A binder for the antitoxin VbhA domain-containing protein from Mesorhizobium faces a surface of mixed chemistry. Small and nonpolar residues lie among charged ones and exposed backbone, so covering a greasy patch can mean crowding a polar group that needs a partner.

The target sequence: MPIRRKATEAGIFDPAEMALLGRVFEQLKLENQSPDERDAIASRIIGNYMAGVVDEDELVSLSRRPLGR

The starting design, a 92-residue helical minibinder: PPDSLQDLLAFNLEALAEAAEEHVPRGDRELVRAARRARRRARRLRGASPRERRRALREAAREIRRIRRLLKEHGYPEAARAPLRRVRRLYE

Predicted structure:
């Protein structure tokens, strides 16, 4: 549950926001990803959400890759 | 390009502060102070020790929401979208 742990570190998401972030993370999670890769994905999801990306499909698209790559 | 949560939230704060500095009149004291606070939060977040990291993240997230709200309320919705526009440009 890296996304829940990361979001809890920021400490400001209501249950609907947590559900959205969780659904986006599940769509990007892969079986063979390292813990560092999953941590980076969770961080990107939260960061893009805070930047104003609130659409679920856009969050998935923008968070799949490292920023600027 | 930022890839840690700390860097990504600091990026948000910096983008909002820069947009406020560019578009908001200096006479709007509340927004001028909010831009300065956003830059301080970004610096504090980037320099936070492991013990302070969680607190610094929470303060940064609150400040992002606060300055975005203030920008919209004071008539600068385009400035409030600055982090989003920068994210989108990086993927073009």
């Amino acid at each position: 549950m890296p996304i829940r742990r990361k979001a809890t570190e920021a400490g400001i998401f209501d249950p609907a926001e947590m559900a959205l972030l969780g659904r986006v993370f599940e769509q990007l999670k892969l079986e063979n990803q390292s813990p560092d890769e999953r941590d980076a994905i969770a961080s990107r999801i939260i960061g893009n959400y805070m930047a104003g990306v609130v659409d679920e499909d856009e969050l998935v698209s923008l968070s799949r890759r490292p920023l600027g790559r | 390009p930022p890839d840690s949560l700390q860097d990504l939230l600091a990026f948000n704060l910096e983008a909002l502060a820069e947009a406020a500095e560019e578009h908001v009149p200096r006479g709007d004291r509340e927004l001028v102070r909010a831009a300065r606070r956003a830059r301080r939060r970004a610096r504090r977040l980037r320099g936070a020790s492991p013990r302070e990291r969680r607190r610094a993240l929470r303060e940064a997230a609150r400040e992002i929401r606060r300055i975005r709200r203030l920008l919209k309320e004071h008539g600068y919705p385009e400035a409030a979208r600055a982090p989003l526009r920068r994210v989108r440009r990086l993927y073009e």

All structures and binding outcomes here were computed, not measured.

## Step 1: positions 5 and 61

Changing the binder's L to F at position 5 and A to N at position 61 sharply reduced predicted affinity. L5, in the first helix, had rested on the target's S43 and I46, and A61, in the third, on its I12. Both replacements are larger and may have crowded these sites, but no reliable pose emerged to check this.

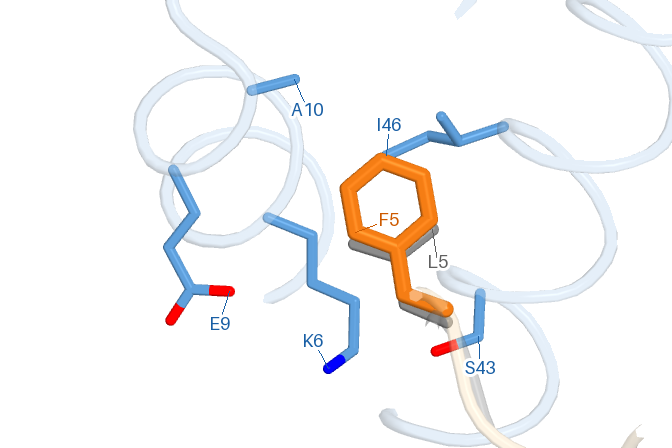
L to F at position 5, with the old side chain gray, the new one orange, and target residues including S43 and I46 blue. These views use one predicted model apiece and draw its polar contacts as dashes; only those that persist from model to model count as bonds in the text.

## Step 2: position 3

D to E at position 3 was expected to weaken binding. In the binder's opening loop, D3 had touched the target's A40 and formed a salt bridge with its R44. Glutamate kept the charge but lost the bridge, suggesting that its extra carbon misplaced the carboxylate in this pose.

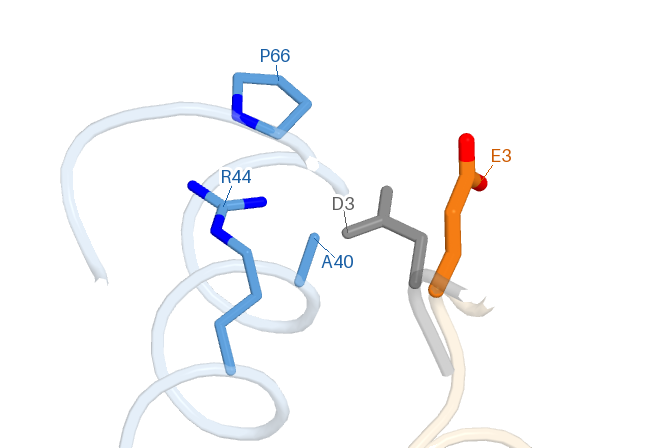
D to E at position 3, with the target's A40, R44 and P66.

## Step 3: positions 3 and 65

Computationally, the binder carrying D to M at position 3 and R to F at position 65 bound less well than the running best. Methionine gave up the bridge to the target's R44. In the third helix, phenylalanine packed against the target's I12 and M50 but could not replace arginine's salt bridge to E17 or hydrogen bond to the I12 backbone. Either loss could have mattered.

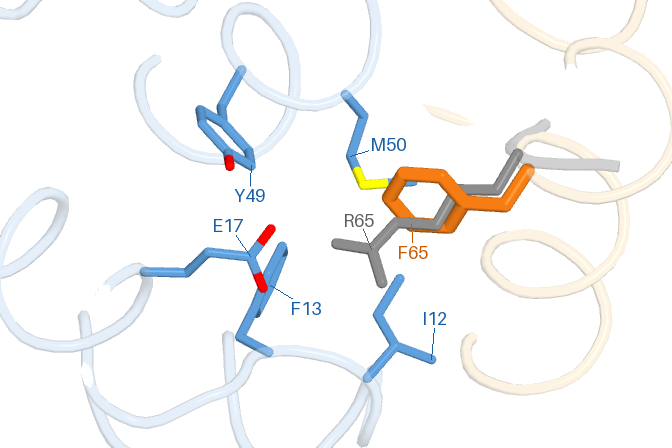
R to F at position 65, with the target's I12, E17 and M50.

## Step 4: position 12

Predicted affinity fell after N to M at position 12. This first-helix asparagine had hydrogen-bonded to the target's backbone at G47 and A51. Methionine offered only packing, against those residues and M50. The binder shifted and its D3 lost the salt bridge, so the cost may not have been purely local.

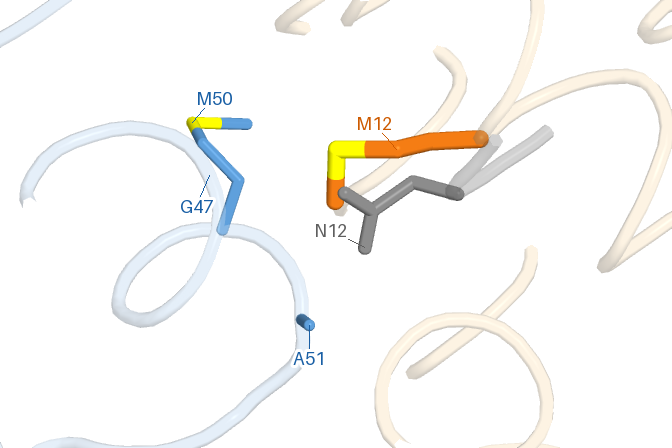
N to M at position 12, with the target's G47, M50 and A51.

## Step 5: position 83

P to L at position 83 was expected to improve binding, and this design became the running best. Both residues packed on the target's A51 from the fourth helix. Leucine may cover that small nonpolar side chain better, or suit the helix better, though the contacts did not settle why it helped. The pose also moved: the binder's L5 left the target's S43 and I46 for I3, A7 and I12, and the binder's D3 lost its bridge.

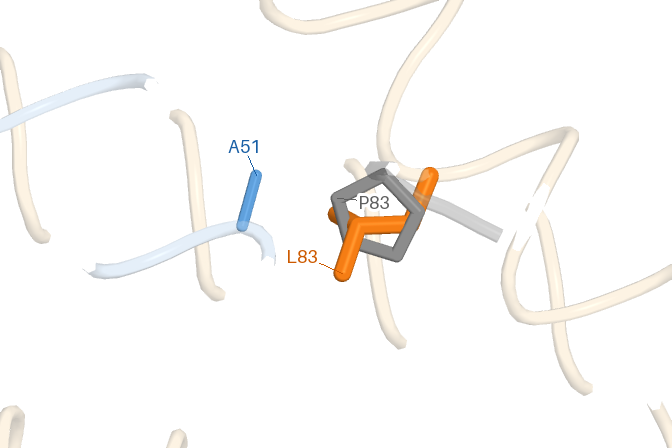
P to L at position 83, with the target's A51.

## Step 6: positions 5 and 68

With L to F at position 5 and R to M at position 68, the modelled binder fared far worse than the running best. F5 settled against the target's K6 and I46 in a shifted pose. The third helix's R68 had hydrogen-bonded to the target's M50 backbone and packed along M50, A51 and G52, whereas methionine touched only G52. Both designs containing F5 had now done badly, though neither isolated it.

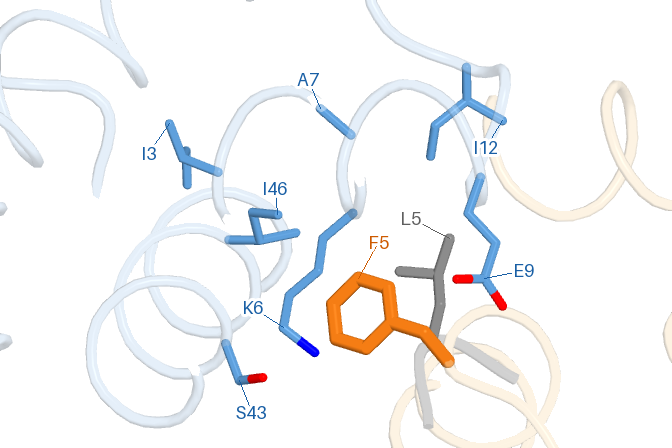
L to F at position 5, with target residues including I3, K6, I12 and I46.

## Step 7: positions 41 and 91

Predicted affinity was about unchanged after R to F at position 41 and Y to A at position 91, and neither was kept. Position 41, in the second helix, had no lasting target contact either way. Near the binder's end, alanine exchanged tyrosine's hydrogen bonds to the target's S43 and packing on S43 and R44 for a contact with L62. Small gains elsewhere may have compensated.

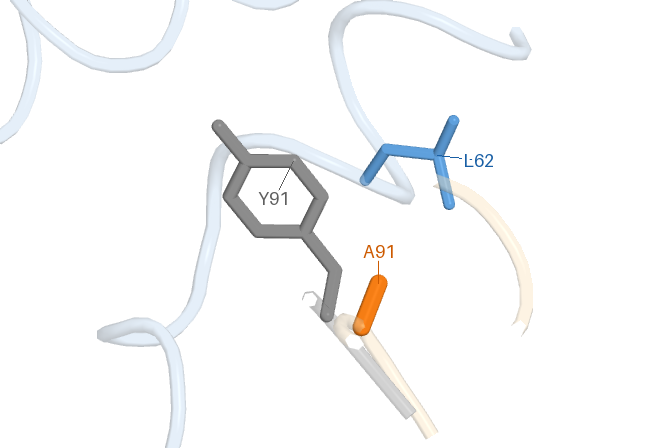
Y to A at position 91 beside the target's L62, with the old binder overlaid on the new pose.

## Step 8: positions 12 and 61

N to M at position 12 with A to G at position 61 was expected to leave binding about as it was, and the pair was set aside. In the running best, N12 merely touched the target's M50, so methionine had no hydrogen bonds to sacrifice this time. Glycine gave up alanine's contact with the target's I12, and the binder's L5 moved back to the target's S43.

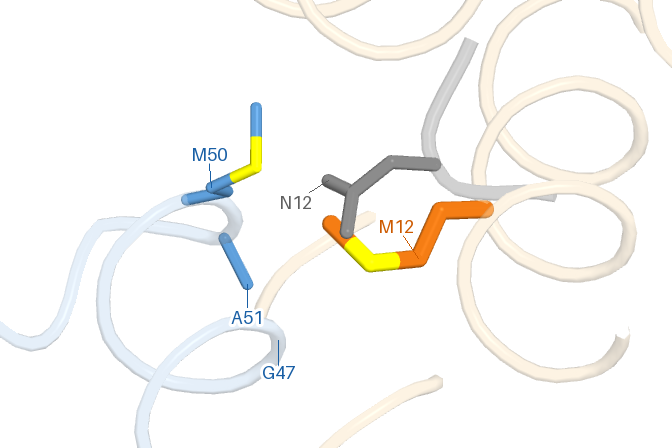
N to M at position 12, with the target's G47, M50 and A51.

## Step 9: positions 64 and 88

Computationally, I to M at position 64 with R to I at position 88 bound much less well than the running best. Position 64, in the third helix, still touched the target's M50. Position 88, in the fourth, still touched the target's L62 but lost its hydrogen bond to that backbone. The missing bond or the accompanying shift in pose could have contributed.

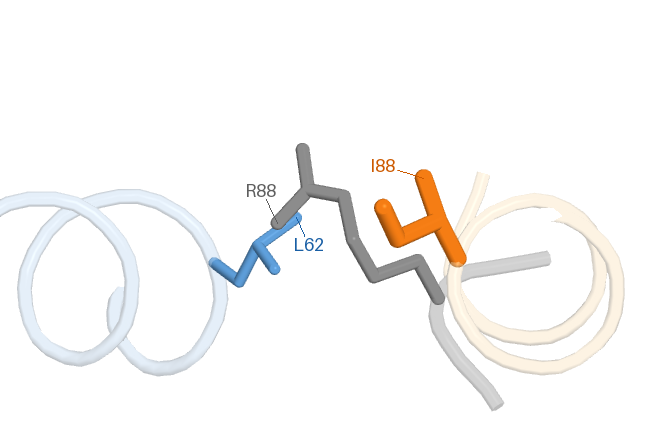
R to I at position 88 beside the target's L62, with the old binder overlaid on the new pose.

## Step 10: positions 8 and 58

Predicted affinity dropped steeply after L to S at position 8 and R to I at position 58. The first helix's L8 had covered the target's I46 and G47, and the third helix's R58 had touched its A10. Small, polar serine is a poor substitute for leucine on such a patch, but without a dependable pose the cause remained uncertain.

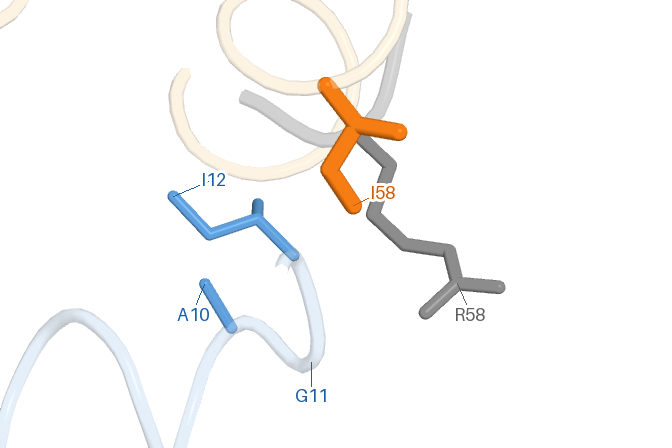
R to I at position 58 near the target's A10, G11 and I12, with the variant overlaid on the earlier pose.

## Step 11: positions 8 and 88

L to E at position 8 with R to W at position 88 was expected to weaken binding greatly. Glutamate found no stable partner where leucine had packed. Tryptophan left the target's L62, hydrogen-bonding to N48 and lying against L67 and G68 as the binder moved. Those new contacts evidently did not offset the losses.

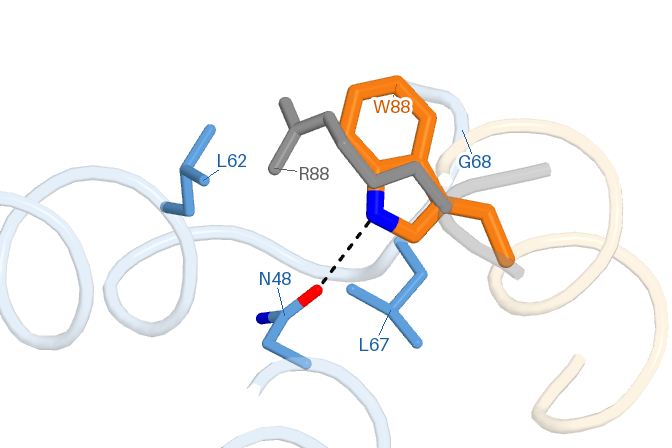
R to W at position 88, with the target's N48, L62, L67 and G68.

## Step 12: positions 65 and 68

The binder carrying R to K at position 65 and R to I at position 68 was computed to bind far worse than the running best, and had no trustworthy pose. The arginines had bonded to the target's E17 and its backbone at I12 and M50. Lysine keeps the charge but lacks arginine's broad array of hydrogen-bond donors, and isoleucine's side chain has none, which may explain the result.

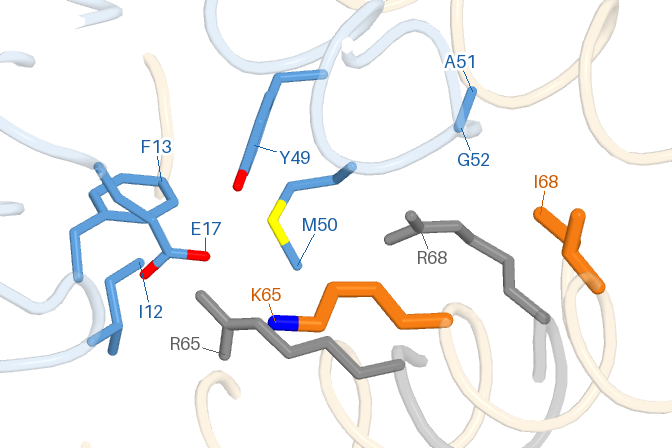
R to K at position 65 and R to I at position 68 near the target's I12, E17 and M50, with the variant overlaid on the earlier pose.

## Step 13: position 8

Predicted affinity fell sharply after L to R at position 8. Arginine lost leucine's packing on the target's I46 and G47, and the pose shifted. This lone substitution, together with the serine and glutamate designs, suggested that the position needs a nonpolar side chain.

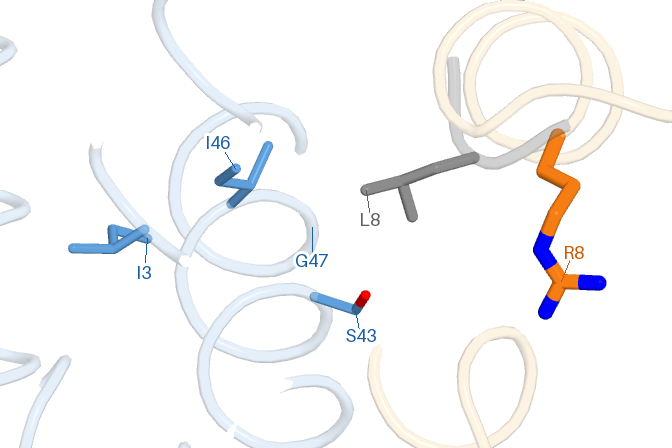
L to R at position 8, with target residues including I46 and G47.

## Step 14: positions 3 and 61

D to E at position 3 with A to G at position 61 was expected to strengthen binding, and both joined L83 in the new running best. D3 had been making no lasting contact. E3 formed a salt bridge with the target's R44 and a hydrogen bond to its L67 backbone. G61 only grazed the target, while the binder's L5 returned to the target's S43 and I46. Since E3 had hurt in step 2, its value probably depended on the pose, which L83 and G61 may have helped set.

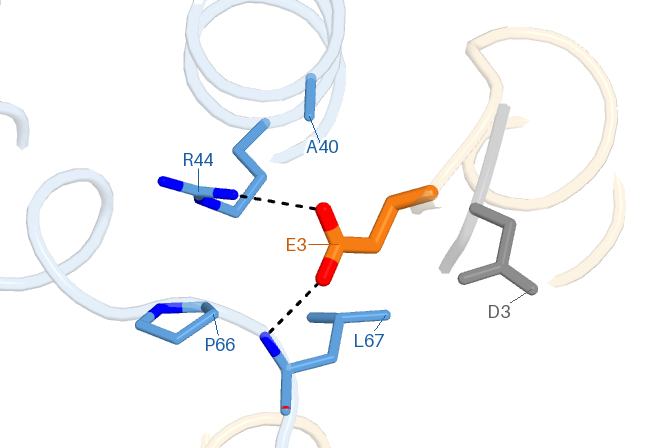
D to E at position 3 near the target's R44 and L67, with the old binder overlaid on the new pose.

## Step 15: position 91

Computationally, Y to Q at position 91 left binding far weaker than in the running best. Tyrosine now nestled among the target's R44, N48, L62, R65, P66 and L67. Glutamine kept a hydrogen bond to N48 but lost the packing. The ring therefore seemed important in this pose, although it had been dispensable in step 7, when it sat elsewhere.

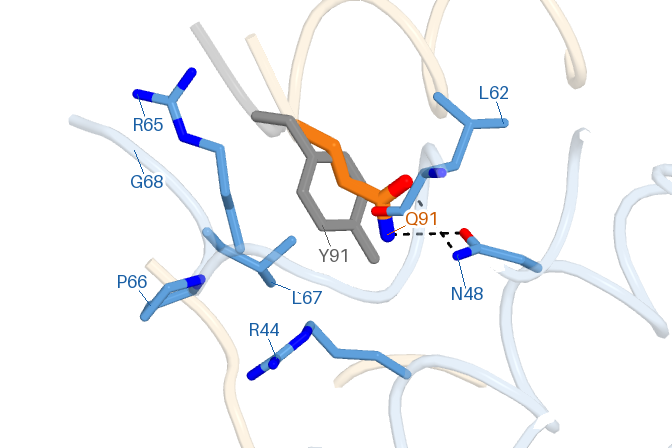
Y to Q at position 91, with target residues including R44, N48, L62 and L67.

## Step 16: position 3

Predicted affinity was greatly reduced after E to L at position 3. Leucine could make neither polar bond to the target's R44 and L67, and it only brushed S43 as the pose shifted. This supported a real role for the carboxylate.

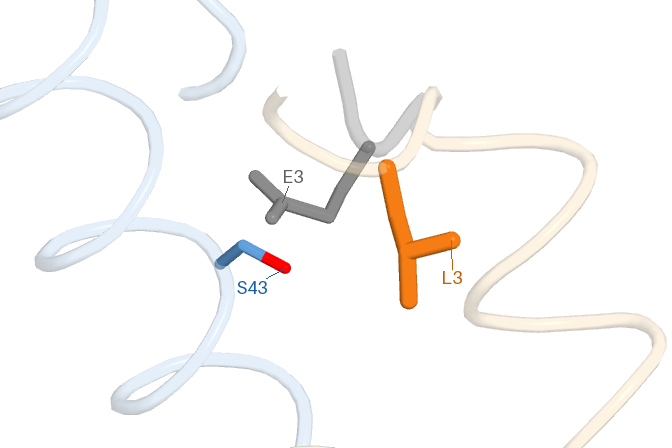
E to L at position 3 beside the target's S43, with the old binder overlaid on the new pose.

## Step 17: positions 58 and 92

R to I at position 58 with E to M at position 92 was expected to weaken binding severely. Position 58 lost its backbone hydrogen bond to the target's E9. The terminal methionine packed on the target's L67, which E92 had not, while the binder's E3 lost both L67 and its salt bridge. Displacement of E3 is a plausible cause, though neither substitution was tested alone.

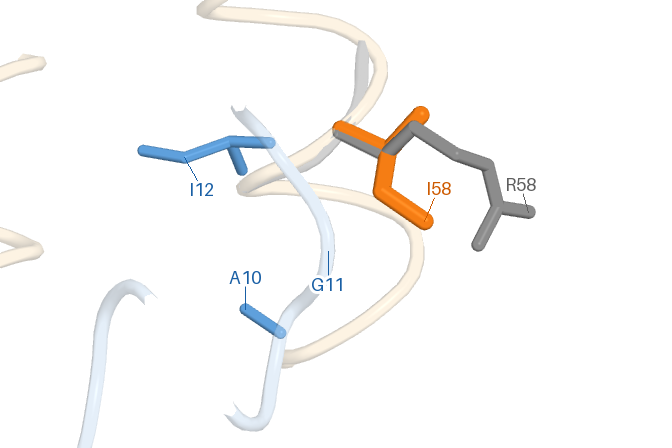
R to I at position 58 near the target's A10, G11 and I12, with the old binder overlaid on the new pose.

## What this target wants

The best design overall came from step 14 and carried E3, G61 and L83. It had a confidently modelled interface and was predicted to bind far better than the start.

Its sequence: PPESLQDLLAFNLEALAEAAEEHVPRGDRELVRAARRARRRARRLRGASPRERRRALREAGREIRRIRRLLKEHGYPEAARALLRRVRRLYE

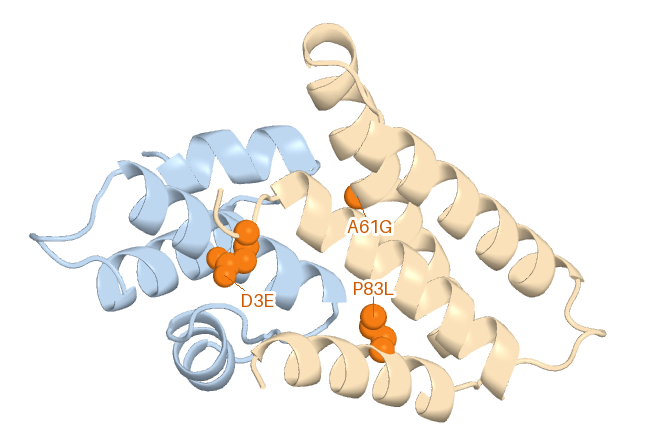
The final complex, with the target pale blue, the binder pale orange and side chains that differ from the start as orange spheres.

The predictions favor a nonpolar core: binder leucines at 5 and 8 along the target's S43 to I46 stretch, L9 and I64 on its M50, and L83 on its A51. Around that core, they favor an acid at binder position 3 that reaches the target's R44, and tyrosine at 91 against its L62 to L67 stretch. Arginines at binder positions 65 and 68 appear well suited to the target's E17 and exposed backbone, and a small residue suits 61, though these were changed only in pairs.

They argue against polar or charged side chains at binder position 8, nonpolar ones at 3, and glutamine at 91. With less certainty, they disfavor phenylalanine at 5, isoleucine at 58 and replacing arginine at 88. Because this binder shifted readily in the models, each preference is best judged in the pose at hand.